Shaping a minibinder against methylated-DNA--[protein]-cysteine S-methyltransferase

An arginine stands out from a patch of mostly small residues on the target, the DNA repair protein methylated-DNA--[protein]-cysteine S-methyltransferase. It offers a partner a positive charge, a long stalk to pack against and a backbone open to hydrogen bonding. The partner here is a helical minibinder of 89 residues.

Target sequence: MTTYTVETLDTPDGPFTLVENPEGAVVAAGWSADVEGVAGRARLAPADLTAGACRASAAVRAFYAGDVEAPARVPVAQHGTAFQRAVWTALREIPRGEVRRYGELAAELGSPGASRAVGAACGRNAVALFVPCHRVVGASGSLTGFAWGVEVKRELLTREGATV

Starting binder sequence: EKELTKEEYISEIEKYLKLFEENPELKENVIEYLKEHGDDEEDIREDFDIIEELKKKGELEKKTPIQLEGNLVSLEVDKAIEDIYIKQQ

A model of the two together, with the target as the first chain:
Amino acid sequence: MTTYTVETLDTPDGPFTLVENPEGAVVAAGWSADVEGVAGRARLAPADLTAGACRASAAVRAFYAGDVEAPARVPVAQHGTAFQRAVWTALREIPRGEVRRYGELAAELGSPGASRAVGAACGRNAVALFVPCHRVVGASGSLTGFAWGVEVKRELLTREGATV
Amino acid sequence: EKELTKEEYISEIEKYLKLFEENPELKENVIEYLKEHGDDEEDIREDFDIIEELKKKGELEKKTPIQLEGNLVSLEVDKAIEDIYIKQQ
């Protein structure tokens, strides 16, 4: 029986919930106190969750204390199609302080003309912050399409030193 | 669901490109639908333009299955048409 550890932290952007597997990899995370909602994005049932201290919580605290690179060092685990996983891997390669347009990321993946599919994969990202889908913006610079709200997306980019 | 072969991905992409070529009004309705569902219109039009150019240049054959998967998903034509049809009921 696999048991996942769930923890909710207070942050300047509101409550943040993260879920870790037994190996210490983050499998779900987002700015919400709704544990079932956050875990549900990774298709985890409430019965599989146990409240406790997550190892990755230190990286969240470090991020808000100014070490904006701390989340990048945390292991993550997500299931998805080969294309979705390629997008999520590429997201982790975007340096802090930089952004990509959806079309730029699509081209980097060898799939020019897949901007919307990249956006959809970003929206299906269950592991917010640690898989930095907030670093991708629309062709016009639009911040819309962030599951946790445009205000949180803007604050993350500001903390990371991004110029949009 | 079973992974599509490269040929199957290309066939699906070409099917939708032909459908839009034969039905330009439908293409515009699909674009409007996608825009109403939160997509950036500039991204939508650029995606279709690029995919159409790749077909015209014969470059779809140069793509890997993972790249073709991304392009097929971006078209999302079946879902858009189905939802447009239901909305007009």

The arginine is the target's Arg116, in a helix that follows a loop running from Gly110 to Ala114. Nearby on the target lie Thr81, Ala82 and Phe83, and another loop carrying Ala139. Throughout, residues numbered 81 or higher are the target's, and those with lower numbers are the binder's.

All structures here are computed, and the effect of each mutation is judged from the predicted interface, with nothing measured. Each design is made from the running best and compared with it, beginning with the starting binder.

1. The first design puts threonine in place of both Gln67 and Asn71 in binder helix 4. Gln67 rests on the target's Gly110, while Asn71 only grazes the loop from Ser111 to Ala114. The modelled interface deteriorates sharply. Neither threonine keeps a steady contact, the binder shifts, and hydrogen bonds from Lys63 and Ser74 to the loop disappear, as does the packing of Ile44 on Arg116. Threonine may be too short to reach the loop, although either mutation could be responsible.

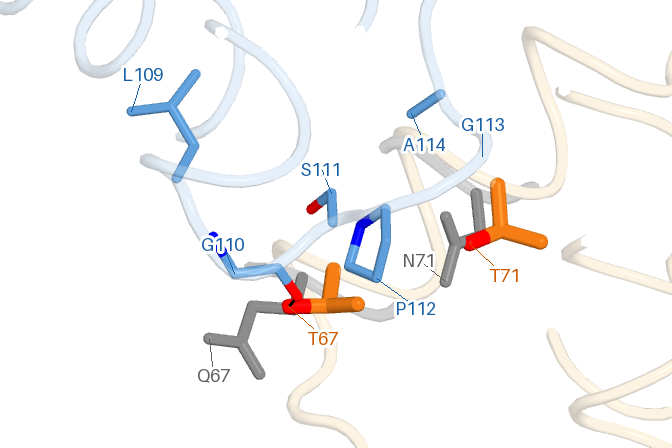
Threonine in place of Gln67 and Asn71 beside target residues Leu109 to Ala114, with old side chains gray, new ones orange and the target blue. Each close-up shows one of several predicted models, with close polar atoms joined by dashes; the text goes by what most predictions agree on, which may be fewer bonds.

2. In binder helix 3, this design has glutamate in place of Asp43 and glutamine in place of Asp47. Asp43 touches the target's Ser115; Asp47 lies against Gly113 to Ser115 and hydrogen-bonds to the Ser115 side chain and the backbone of Ser115 and Arg116. The result is a large deterioration, and the model cannot place the binder reliably. A short, negatively charged side chain suits the exposed backbone NH groups at the start of a helix, so losing Asp47 is a plausible cause.

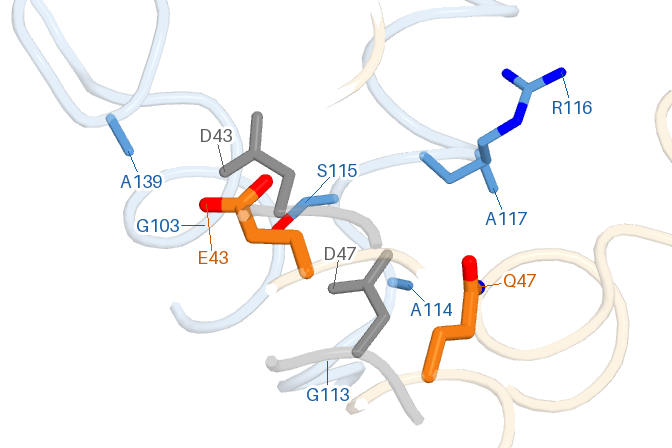
Glutamate in place of Asp43 and glutamine in place of Asp47, near target residues Gly113 to Ala117 and Ala139.

3. Next comes isoleucine in place of Leu26, a residue of binder helix 2 with no lasting contact with the target. The modelled interface improves, and this design becomes the running best. Ile26 makes no steady contact either, but elsewhere the backbone of binder Gly38 bonds to the target's Thr144, and Asp40 meets Gly138 and bonds to the Ala139 backbone. Altered packing within the binder may reposition that loop; no direct contact explains the gain.

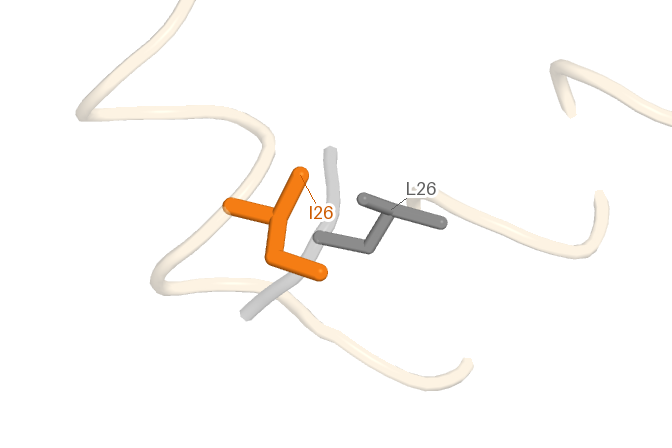
Isoleucine in place of Leu26, with no target residue near enough to be drawn.

4. Serine in place of Leu34 is paired with valine in place of Ile66. Leu34, in helix 2, leans on the target's Arg116, and Ile66, in helix 4, on Ala82 and Phe83. The modelled interface deteriorates, so the pair is dropped. Val66 keeps the same partners, whereas Ser34 hardly reaches the arginine. New hydrogen bonds from Glu69 to Phe83 and from Glu76 to Arg116 do not compensate. The likelier cost is the loss of nonpolar cover for the arginine's stalk.

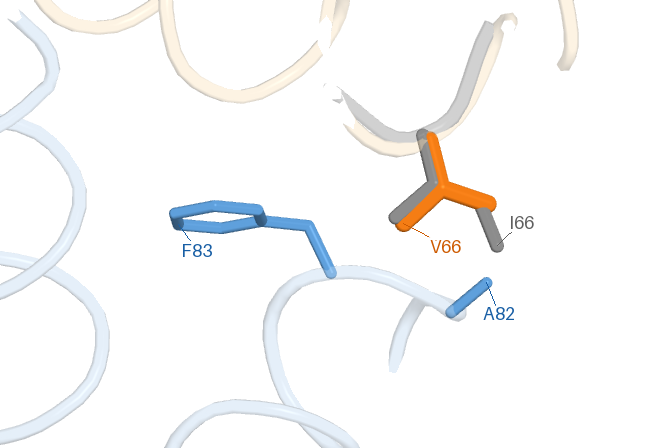
Valine in place of Ile66, beside the target's Ala82 and Phe83.

5. Glutamate in place of Asp43 now accompanies valine in place of Ile44. In the running best, Asp43 touches the target's Ser115 and Ala139 and bonds to the Ala139 backbone, while Ile44 lies against Arg116. Here the modelled interface improves, and both mutations are carried forward. Glu43 keeps hold of Ala139 and reaches Tyr102, and Val44 still meets Arg116. Glu69 gains a bond to the Phe83 backbone, although the loop contacts gained in design 3 vanish. Glutamate's extra reach may help, but the valine could matter as much. That Glu43 is tolerated also points to Asp47 as the costly loss in design 2.

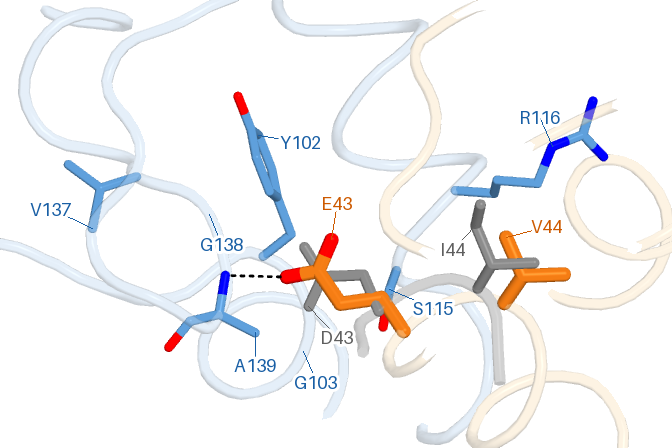
Glutamate in place of Asp43 and valine in place of Ile44, with the target's Tyr102, Ser115, Arg116 and Ala139.

6. This design carries glutamate in place of Leu34, which contacts the target's Arg116, and serine in place of Ile51, which covers Gly113 from helix 3. The modelled interface deteriorates severely, leaving no dependable arrangement of the two proteins. Glutamate might be expected to pair with arginine, but any such attraction is not enough here. Both mutations remove nonpolar surface, which probably supports the interface or the binder's own fold.

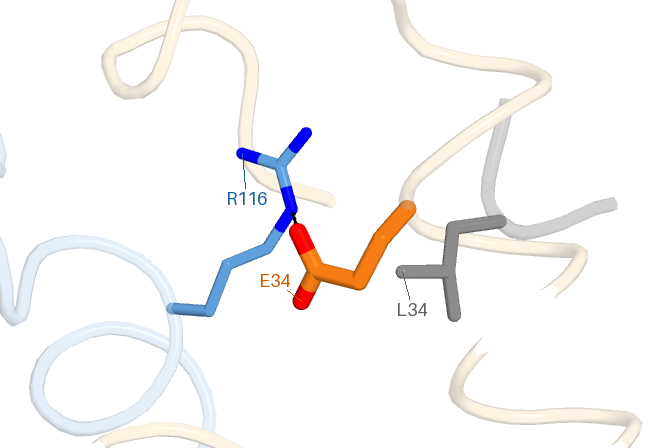
Glutamate in place of Leu34, near the target's Arg116.

7. The mutations are serine in place of Asp47 and isoleucine in place of Gln67. Asp47 holds the target's Ser115 and Arg116; Gln67 sits on Gly110 and bonds through its own backbone to Ser111. A steep deterioration follows. The binder's position is too uncertain for new contacts to be read. Serine can form hydrogen bonds, but it lacks aspartate's charge and reach, and isoleucine may fit poorly against the loop's polar backbone.

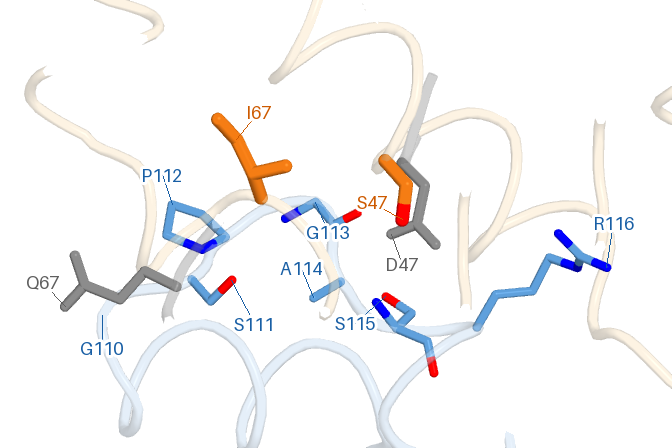
Serine in place of Asp47 and isoleucine in place of Gln67, laid onto the earlier design's pose beside target residues Gly110 to Arg116.

8. A single mutation puts glutamine in place of Ser74 in helix 4. The serine hydrogen-bonds to the target backbone at Gly113, Arg116 and Ala117. The modelled interface deteriorates. Gln74 is well connected, pressing on Gly113, Ala114 and Arg116 and bonding to the backbone from Ser115 to Ala117. However, binder Asp39 loses its salt bridge with Arg116, and Glu43 leaves Ala139 for Ser115. The longer side chain seems to win local contacts by disturbing the fit elsewhere.

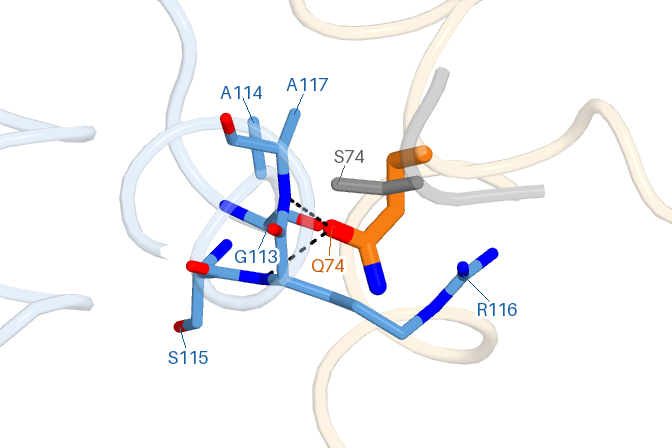
Glutamine in place of Ser74, beside target residues Gly113 to Ala117.

9. Helix 3 receives methionine in place of Glu43 and tryptophan in place of Val44. Glu43 contacts the target's Tyr102 and Ala139, and Val44 contacts Arg116. The modelled interface deteriorates greatly. Met43 touches Tyr102, Ser115 and Arg116 but gives up Ala139. Trp44 still meets Arg116, yet the arginine loses its contact with Leu34 and its bond to the Ser74 backbone. Crowding around the arginine is a reasonable inference, and either side chain could contribute.

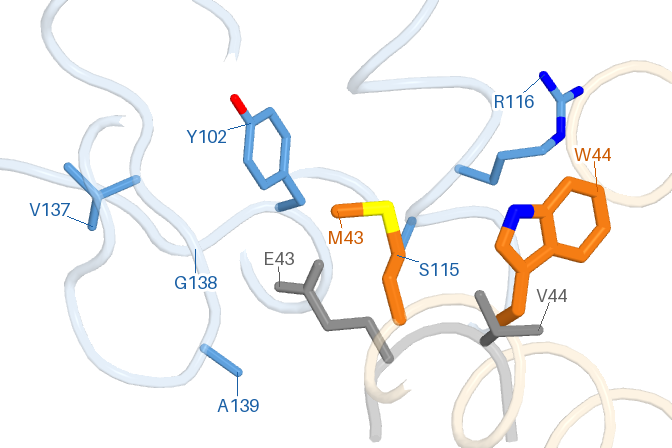
Methionine in place of Glu43 and tryptophan in place of Val44, with the target's Tyr102, Ser115, Arg116 and Ala139.

10. Alanine in place of Leu34 comes with glutamine in place of Glu69. Leu34 flanks the target's Arg116; Glu69, in helix 4, rests on Phe83 and bonds to its backbone and to Thr81. The deterioration is large. Ala34 scarcely meets the arginine, Gln69 keeps Phe83 but loses Thr81, and Ser74 loses its bond to the Arg116 backbone. The design probably suffers in both places, from reduced packing and from a weaker hydrogen-bond acceptor, though the shares cannot be separated.

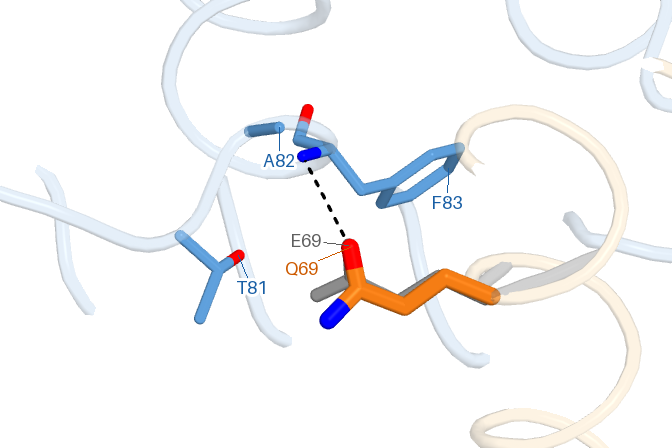
Glutamine in place of Glu69, beside the target's Thr81, Ala82 and Phe83.

11. With threonine in place of Asp47 and phenylalanine in place of Gln67, this design alters the residues that meet the target at Gly113 to Arg116 and at Gly110 and Ser111, respectively. The modelled interface deteriorates heavily, and no trustworthy placement emerges. Threonine's hydroxyl is presumably a poor substitute for a carboxylate, and the aromatic ring may find no pocket on the loop.

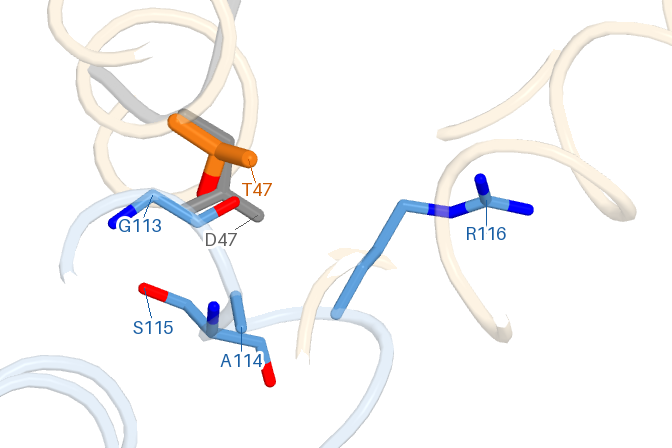
Threonine in place of Asp47, laid onto the earlier design's pose beside target residues Gly113 to Arg116.

12. The same positions take leucine in place of Asp47, the partner of the target's Ser115 and Arg116, and threonine in place of Gln67, the neighbor of Gly110. Again the modelled interface deteriorates sharply, with the binder's position unresolved. Leucine resembles aspartate in shape, but its side chain cannot hydrogen-bond. Since Thr67 still allows a shifted complex in design 1, the further damage may come from position 47.

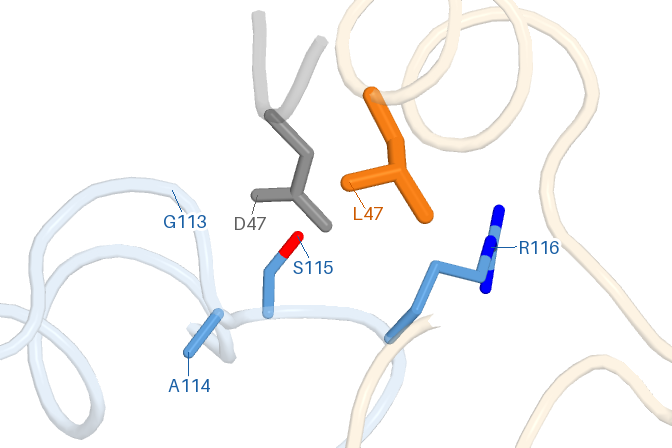
Leucine in place of Asp47, near target residues Gly113 to Arg116.

13. This design combines methionine in place of Lys63 with valine in place of Ile66. Lys63, in a binder loop, bonds to the backbone of the target's Gly110, and Ile66 lies on Ala82 and Phe83. The modelled interface improves, and both mutations join the running best. Val66 retains those contacts, while Met63 only brushes Gly110 and Ser111. Elsewhere, Asp47 parts from Ala114, and bonds from Asn71 to Pro112 and from Ser74 to the Arg116 backbone are lost, so the contacts do not explain the gain. The result does add to the suspicion on Ser34 in design 4.

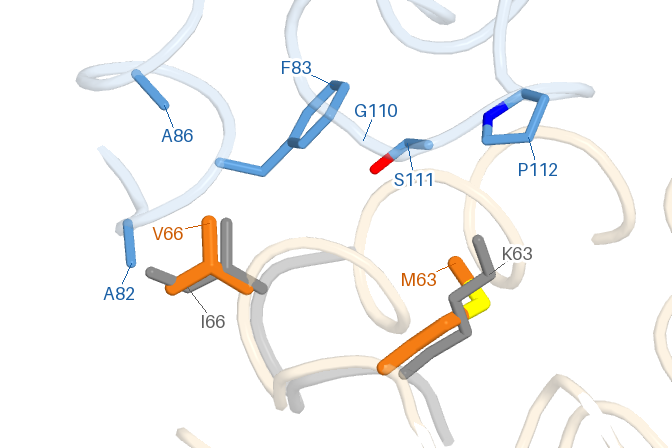
Methionine in place of Lys63 and valine in place of Ile66, with the target's Ala82, Phe83, Gly110 and Ser111.

14. Glutamate in place of Leu75 changes a residue of helix 4 that only skims the target's Arg116. The modelled interface deteriorates severely. Glu75 finds no steady partner, and although Glu43 gains a contact with Tyr102, helix 4 loosens: Glu69 loses its bond to Phe83, Val73 its contact with Ala117, and Ser74 its bond to Gly113. The leucine probably helps seat this helix through packing within the binder.

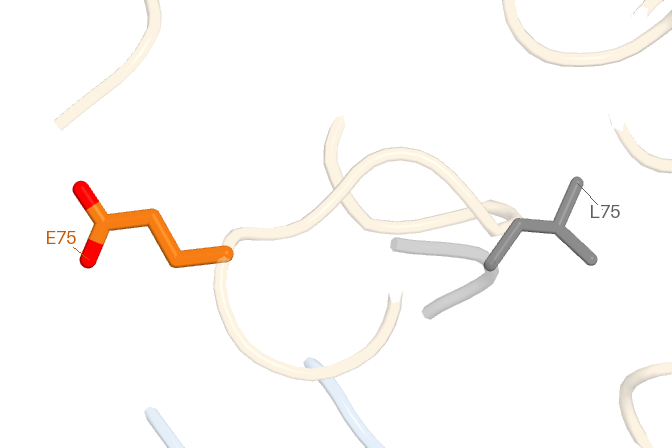
Glutamate in place of Leu75, with the old binder laid onto the new pose and no target residue near enough to be drawn.

15. Threonine in place of Ile50 is combined with alanine in place of Leu75. Ile50, in helix 3, covers the target's Pro112 and Gly113, while Leu75 lies at the fringe of Arg116. A large deterioration results. Thr50 keeps the same neighbors, and Ala75 has no steady target contact. Binder Glu76 gains a salt bridge with Arg116, but Val73 leaves Ala117 and Ser74 loses bonds to Gly113 and Arg116. The resemblance to design 14 suggests that position 75 needs nonpolar bulk, though Thr50 may add to the cost.

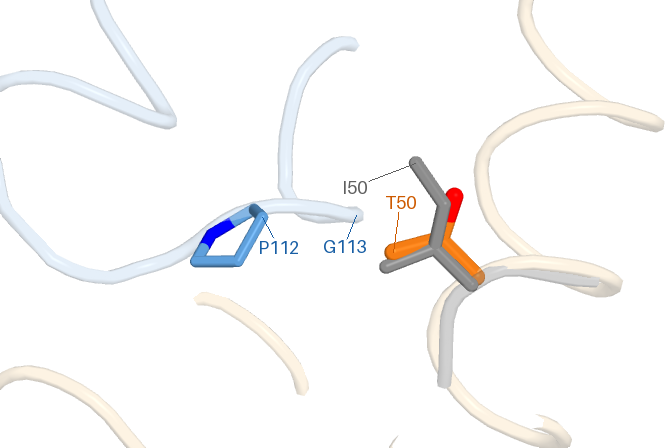
Threonine in place of Ile50, beside the target's Pro112 and Gly113.

16. Here the only mutation is threonine in place of Ser74, which bonds to the target backbone at Gly113 and Ala117 and, through its own backbone, to Arg116. The modelled interface is essentially unchanged, and the running best keeps serine. Thr74 preserves the bonds to Arg116 and Ala117, trading the one to Gly113 for packing against the arginine. A small hydroxyl-bearing residue apparently fits where the longer glutamine is disruptive.

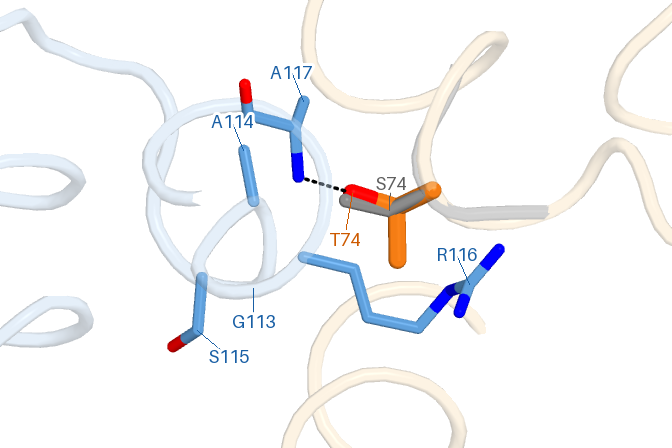
Threonine in place of Ser74, beside target residues Gly113 to Ala117.

17. Serine in place of Glu43 shortens a side chain that touches the target's Ala139 and bonds to its backbone. The modelled interface holds about level, so Glu43 stays. Ser43 makes only glancing contact with Ser115 and Ala139. The bond to Ala139 therefore seems dispensable, which cautions against crediting glutamate alone for the improvement in design 5.

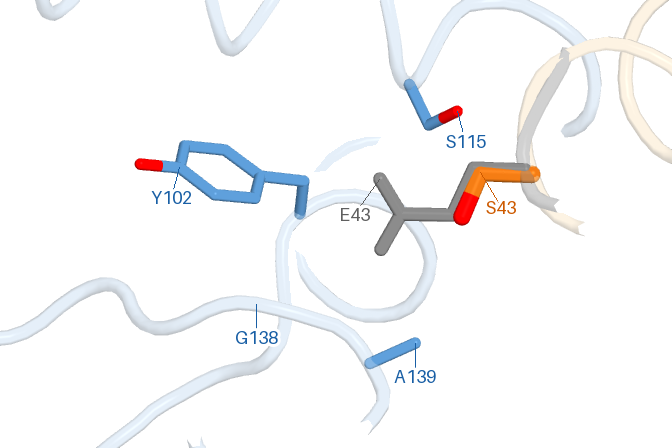
Serine in place of Glu43, near the target's Tyr102, Ser115, Gly138 and Ala139.

The overall best is design 13, which differs from the starting binder in carrying Ile26, Glu43, Val44, Met63 and Val66. Its modelled interface is greatly improved over the start and is predicted with confidence.

Final binder sequence: EKELTKEEYISEIEKYLKLFEENPEIKENVIEYLKEHGDDEEEVREDFDIIEELKKKGELEKMTPVQLEGNLVSLEVDKAIEDIYIKQQ

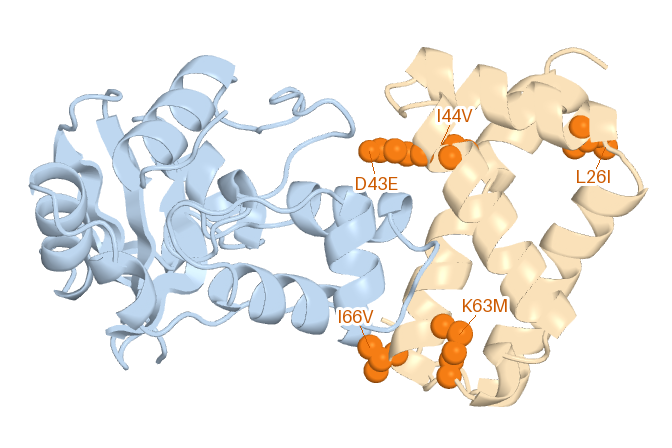
The whole final complex, with the target pale blue, the binder pale orange and the side chains that differ from the start shown as orange spheres.

The predictions favor a binder that meets the target backbone from Gly113 to Ala117 with short polar side chains: aspartate at position 47, and serine or threonine at 74. Every design lacking Asp47 loses its reliable placement, although each also carries a second mutation. Around the target's Arg116, they favor moderate nonpolar residues, leucine at 34 and valine or isoleucine at 44, with Asp39 supplying a salt bridge.

Farther along the favored interface, Ile50 and Ile51 cover the target's Pro112 and Gly113, Gln67 meets Leu109 to Ser111, and Val73 lies on Ala117. The patch from Thr81 to Phe83 takes a branched nonpolar residue at 66 and glutamate at 69. Most of these preferences rest on paired mutations or on contacts alone. Position 43 is more forgiving, accepting serine about as well as glutamate.

The predictions argue against replacing Asp47 or Gln67, putting a long side chain at 74, crowding Arg116, or making position 34 small or charged. They also favor keeping Ile26 and Leu75, which appear to shape the interface while making little or no contact with the target.